# Designing a minibinder for an ESX-1 secretion-associated protein

The target is an ESX-1 secretion-associated protein from Actinophytocola sp., or possibly one domain of it. Its site is a helical surface of aliphatic and aromatic side chains, bordered by charged ones. The minibinder's 66 residues present two helices to this surface.

Target sequence: MSPNLGVEIQSLREDAKVWDQAASDIAEPKRAVSGLTVNGGQDVTGMGERMGVDQTYERARRKVEELLGQGQEYLGVLADTLIAVANDYQAREQGSERGFRALDGELEGN

Starting binder: MNLLEKILLMMIQAEVHLAKAAKKFGLPKEEELAKERKEQVKSWAKGIGVSEEEFERILKEIEAQH

All structures and binding changes here come from computation, not laboratory measurement. Each candidate makes one or two swaps in the template, the best binder so far, and is compared with it.

## 1. Ala14Ser

Ala14, on the binder's first helix, rests against target Trp19 and Leu78. With serine, the candidate is predicted to bind more weakly. No reliable pose emerges, but a hydroxyl probably suits this greasy spot poorly.

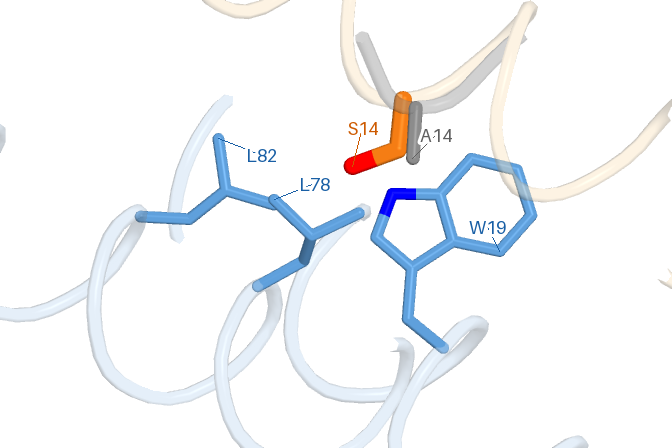
Ala14Ser beside Trp19, Leu78 and Leu82, with the old side chain gray, the new one orange and target residues blue. Here and below, any dashes link polar atoms that lie close in one sampled model; the text follows the consensus of the predictions, so the two can differ.

## 2. Ile7Arg

Ile7, earlier on that helix, touches target Ile26. Predicted affinity decreases sharply with arginine. The binder's placement becomes uncertain, plausibly because a long, charged side chain is forced among hydrocarbons.

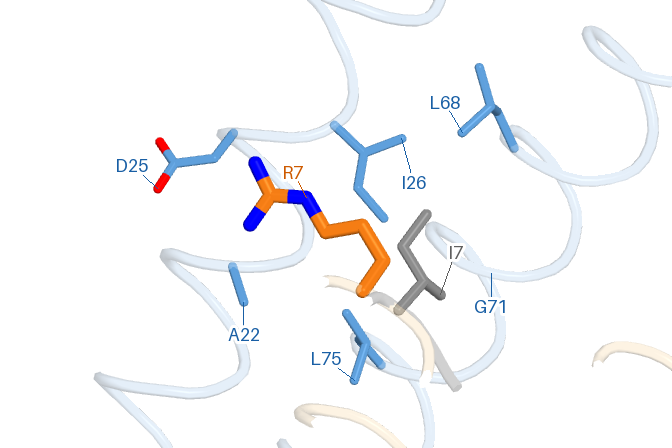
Ile7Arg near target Ile26, Leu68 and Leu75.

## 3. Ala14Ile

Isoleucine replaces the alanine facing target Trp19 and Leu78. The swap is predicted to be deleterious, and the complex cannot be modelled confidently. Together with serine, this suggests the position needs to be small as well as nonpolar.

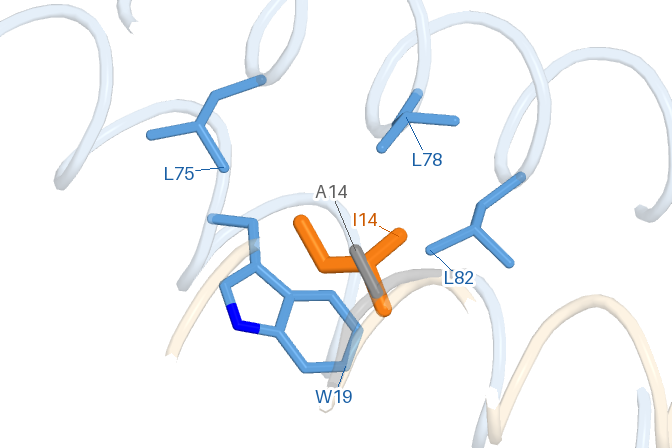
Ala14Ile with target Trp19, Leu75 and Leu78.

## 4. Ala14Phe and Arg37Trp

Ala14 and the second helix's Arg37, which both touch target Leu78, become aromatic. This candidate is expected to be a much weaker binder and has no dependable pose. Crowding is likely, though either ring could be responsible.

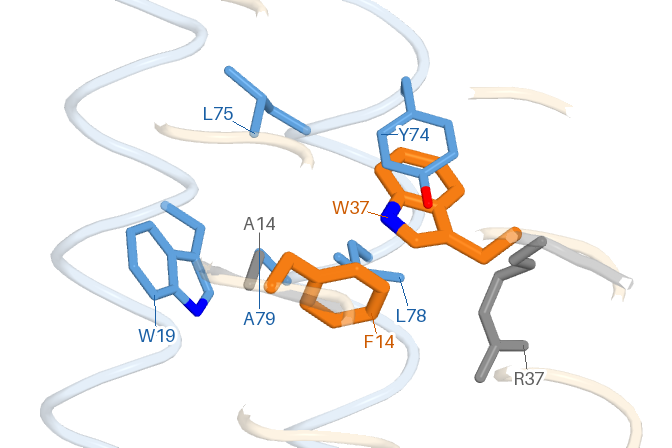
Ala14Phe and Arg37Trp laid onto the template's pose, near target Trp19, Tyr74 and Leu78.

## 5. Phe25Trp and Leu27Phe

Phe25 ends the first helix against target Tyr89, while Leu27, in the following loop, meets target Val85. Enlarging both is expected to reduce affinity greatly. The resulting model is too uncertain to interpret, but the turn may lack room for the added bulk.

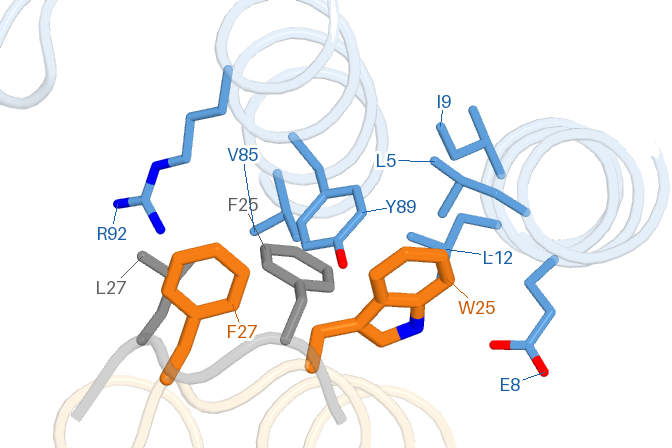
Phe25Trp and Leu27Phe near target Leu12, Val85 and Tyr89.

## 6. Glu30Val and Arg37Leu

On the second helix, Glu30 contacts target Val85 and Arg37 contacts target Leu78. Making both aliphatic is predicted to be strongly deleterious. Without a trustworthy pose the cause is unclear, but simply adding hydrophobicity seems insufficient.

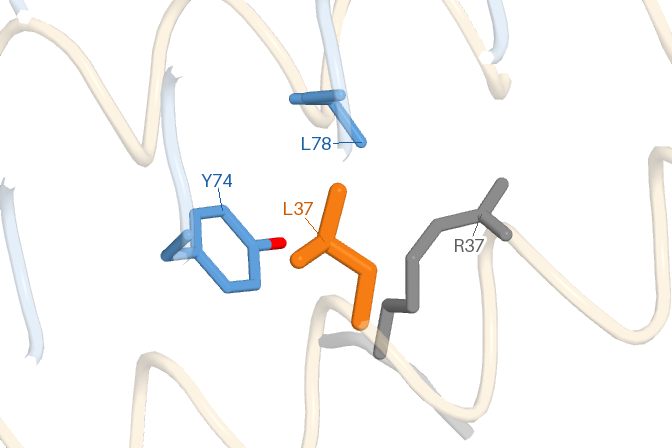
Arg37Leu laid onto the template's pose, beside target Tyr74 and Leu78.

## 7. Lys24Arg and Phe25Met

Binder Lys24 forms a salt bridge with target Glu8, and Phe25 lies against target Tyr89. The paired swaps are predicted to be neutral, so the template stays.

Arginine keeps the bridge, methionine reaches target Glu8, Leu12 and Tyr89, and binder Leu27 gains Tyr89. Meanwhile, binder Ala14 and Leu18 lose target Leu78, and His17 loses target Leu12. Gains and losses may cancel.

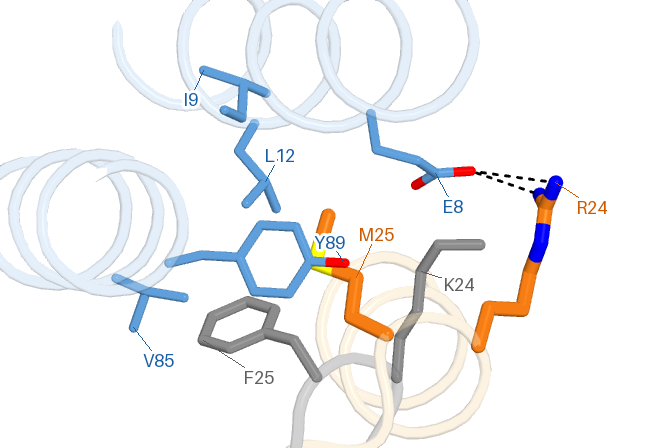
Lys24Arg and Phe25Met with target Glu8, Leu12 and Tyr89.

## 8. Gln40Met

Gln40, on the second helix, only grazes target Tyr74. With methionine, predicted affinity is essentially unchanged, and the swap is not kept. The new side chain finds no steady partner, which may explain the indifference. Target Leu78 trades contact with binder Leu18 for Glu15.

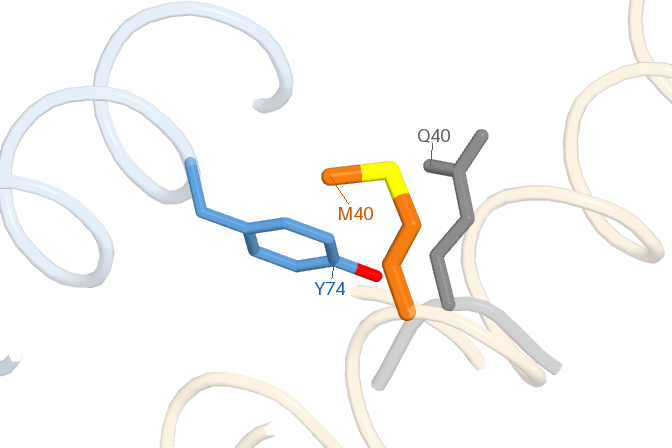
Gln40Met beside target Tyr74.

## 9. Asn2Ser and Trp44Phe

Asn2, at the binder's N-terminus, has no lasting target contact, while Trp44 on the second helix covers target Leu67 and Gln70. The candidate is predicted to bind more tightly and becomes the template.

Phe44 keeps both partners, Ser2 has none, and binder Glu15 loses its hydrogen bond to target Tyr74. These contacts do not explain the gain. A smaller ring may fit more easily, but neither swap is tested alone.

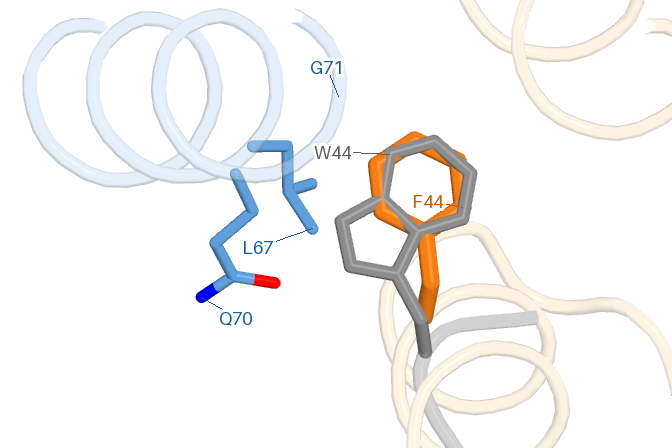
Trp44Phe with target Leu67, Gln70 and Gly71.

## 10. Phe25Trp

In the new template, Phe25 touches target Leu12 and Tyr89. Tryptophan alone is expected to reduce affinity severely, and no convincing pose remains. Since phenylalanine and methionine are both accommodated, the larger indole is probably too bulky. This swap could also account for candidate 5.

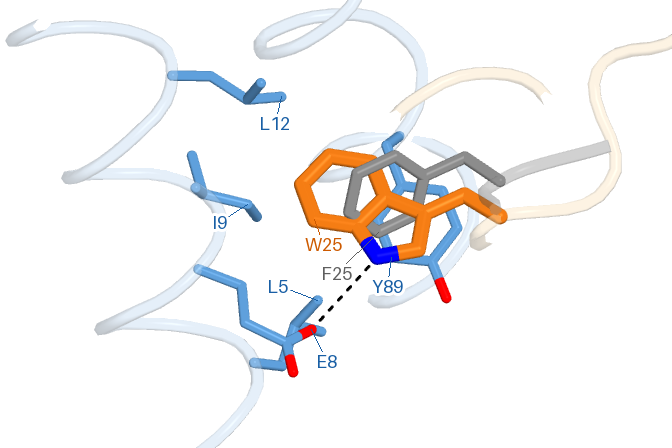
Phe25Trp near target Glu8, Leu12 and Tyr89.

## 11. His17Thr

His17, on the first helix, contacts target Leu12 and Asp15 and hydrogen-bonds to the latter. With threonine, predicted affinity increases substantially, and the swap is carried forward.

Thr17 gives up those contacts to sit against target Trp19, while binder Ala21 gains contact with target Leu12. The compact side chain probably lets the helix settle more snugly, outweighing the lost hydrogen bond.

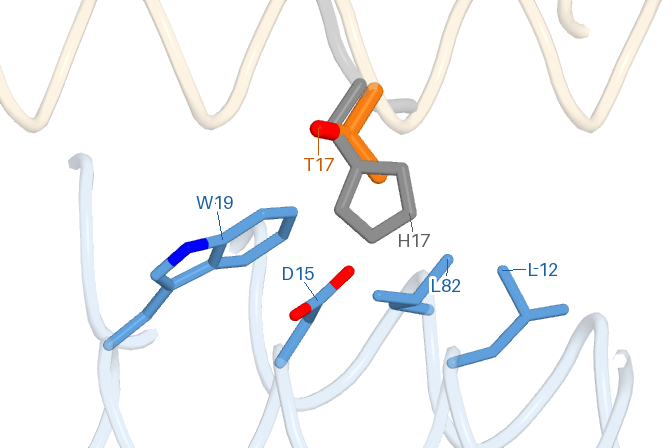
His17Thr with target Leu12, Asp15 and Trp19.

## 12. Leu18Tyr and Lys24Gln

Binder Leu18 nestles among target Leu78, Thr81 and Leu82, and Lys24 pairs with target Glu8. This candidate is predicted to bind far more weakly, with no credible pose. Tyrosine may overfill the hydrophobic patch, and glutamine cannot form a salt bridge; their effects cannot be separated.

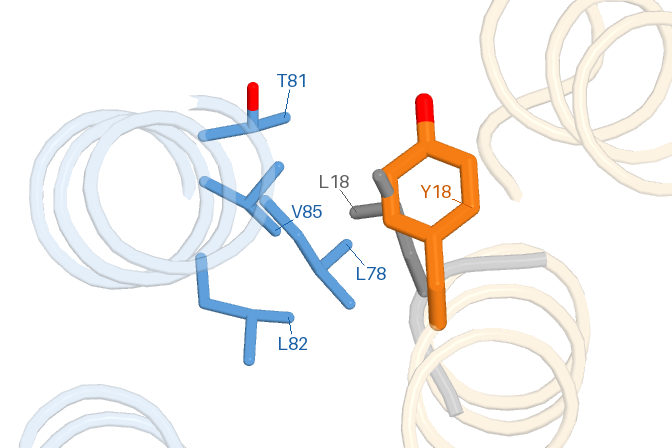
Leu18Tyr among target Leu78, Thr81 and Leu82.

## 13. Ile7Leu and Gly47Asp

Ile7 meets target Ile26, while Gly47 on the second helix just brushes target Lys63 and Leu67. The result is expected to be a weaker binder.

Yet Leu7 keeps Ile26 and adds target Leu68 and Gly71, Asp47 forms a salt bridge with Lys63, and binder Arg37 gains a backbone hydrogen bond with target Tyr74. The extra contacts leave the decline unexplained.

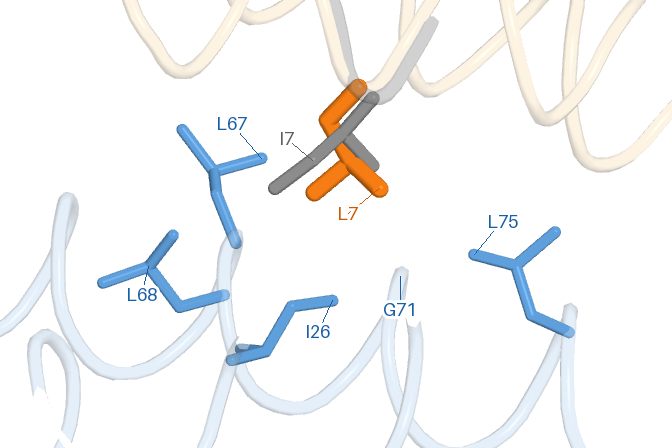
Ile7Leu near target Ile26, Leu68 and Gly71.

## 14. Ala14Arg and Arg37Tyr

Ala14 faces target Trp19 and Leu78, and Arg37 now lies along target Tyr74 and Leu78. Predicted affinity decreases steeply with the two swaps, leaving the pose unresolved. Arginine probably fits position 14 poorly, like the earlier replacements, though Tyr37 may contribute.

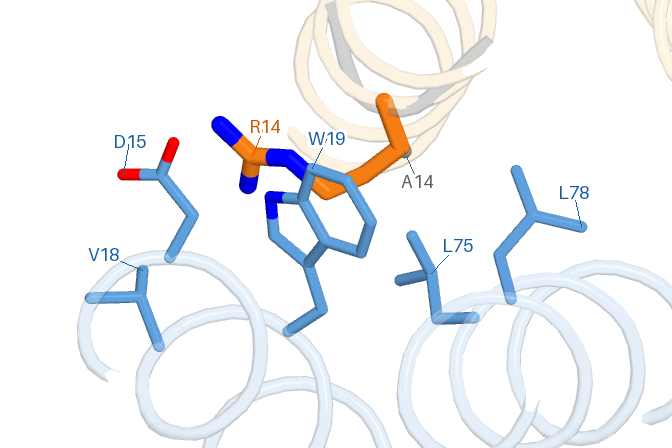
Ala14Arg laid onto the template's pose, near target Asp15, Trp19 and Leu78.

## 15. Ile7Val and Gln40Ser

Ile7 contacts target Ile26, and in this template Gln40 leans on target Tyr74. Shortening both is predicted to be highly deleterious.

Val7 keeps Ile26 and adds target Gly71, but Ser40 has no steady contact, and binder Ala21 loses target Leu12. Looser packing is a plausible cause, with the blame unassigned.

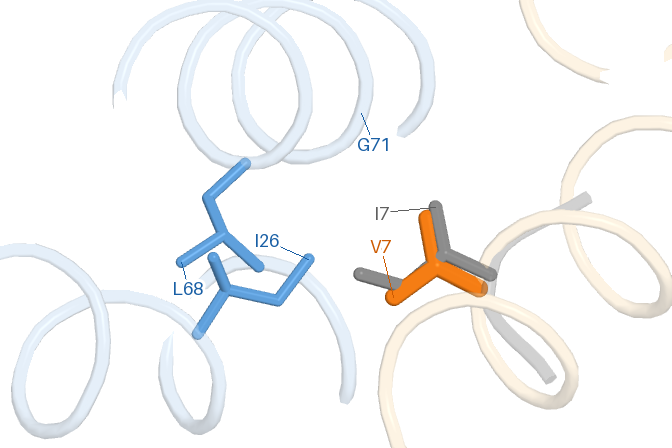
Ile7Val with target Ile26, Leu68 and Gly71.

## 16. Glu30Tyr and Leu33Lys

On the second helix, Glu30 now only skims target Thr81, and Leu33 has no stable target contact. The swaps are expected to enhance affinity, and both enter the template.

Tyr30 spreads across target Thr81, Ala84, Val85 and Asp88, hydrogen-bonding to Asp88, while Lys33 stays off the target. Nearby, binder Lys29 forms a salt bridge with Asp88, Gly26 makes a backbone hydrogen bond with target Arg92, and Leu27 reaches target Tyr89. Binder Phe44 loses target Gln70. The broader footprint probably helps, as may removing a negative charge near Asp88, but neither swap is isolated.

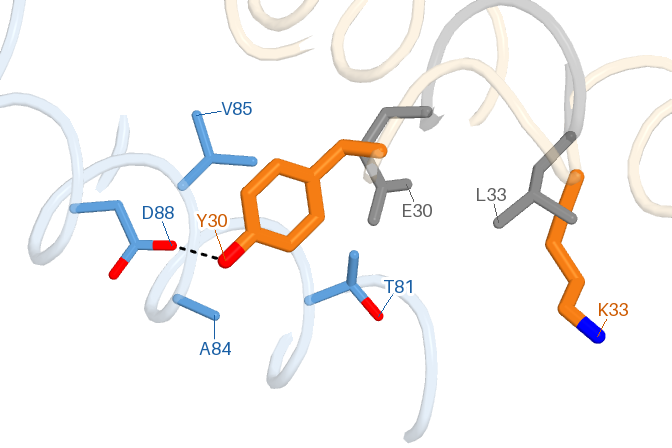
Glu30Tyr and Leu33Lys near target Thr81, Ala84, Val85 and Asp88.

## 17. Thr17Leu and Arg37Trp

Thr17 touches target Trp19, while Arg37 contacts target Tyr74 and Leu78 and has a backbone hydrogen bond with Tyr74. The candidate is predicted to bind much more weakly and cannot be placed reliably. Either larger hydrophobic group could prevent a close fit.

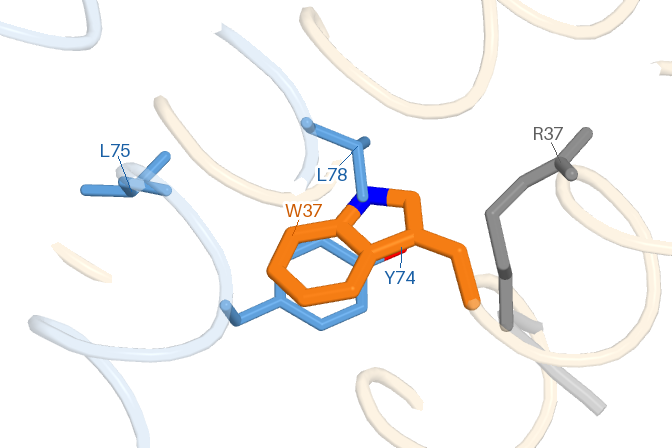
Arg37Trp laid onto the template's pose, beside target Tyr74, Leu75 and Leu78.

## 18. Leu3Phe

Leu3 begins the first helix against target Pro29 and Leu68. Phenylalanine is expected to reduce affinity.

The ring keeps both partners and binder Phe44 regains target Gln70, but Leu18 loses target Leu82 and Arg37 loses its hydrogen bond with target Tyr74. Extra bulk at one end may shift the whole binder.

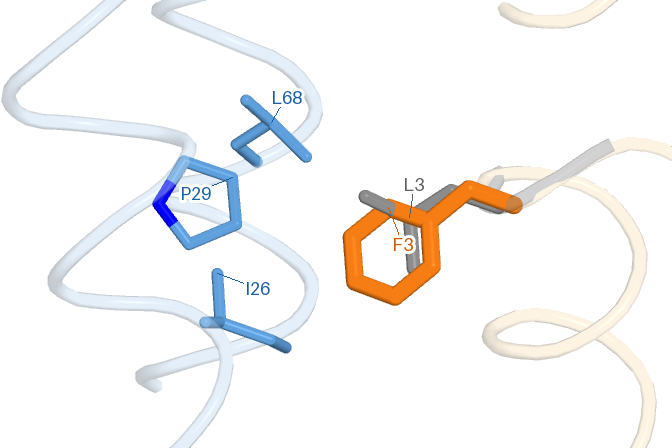
Leu3Phe with target Ile26, Pro29 and Leu68.

## The final design

Candidate 16 is the best overall, carrying Asn2Ser, His17Thr, Glu30Tyr, Leu33Lys and Trp44Phe. Its interface is modelled confidently, and it is predicted to bind much more tightly than the starting design.

Final binder: MSLLEKILLMMIQAEVTLAKAAKKFGLPKYEEKAKERKEQVKSFAKGIGVSEEEFERILKEIEAQH

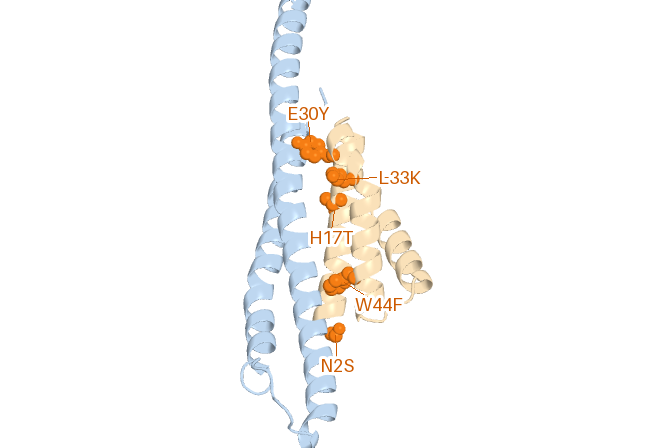
The final complex, with the target pale blue, the binder pale orange and the side chains that differ from the start as orange spheres.

## What this target wants

The predictions favor a closely fitted, largely nonpolar first helix. Binder Leu3, Leu4 and Ile7 cover target Ile26, Pro29, Leu67 and Leu68; Met10 and Met11 flank target Leu75; and Leu18 meets target Leu78, Thr81 and Leu82. Against target Trp19, small side chains fare best: alanine at 14 and threonine at 17. Position 25 accommodates phenylalanine or, alongside Arg24, methionine.

On the second helix, the favored design places Arg37, Gln40 and Val41 against target Tyr74, with Phe44 and Ile48 on target Leu67. Toward the edge, it pairs a positive charge at 24 with target Glu8, and Lys29 and Tyr30 with target Asp88.

The predictions discourage serine or larger residues at 14, arginine at 7, tryptophan at 25 and phenylalanine at 3. Every candidate replacing Arg37 also fares badly, although each carries a second swap. Overall, fit appears to matter more than added bulk or extra contacts.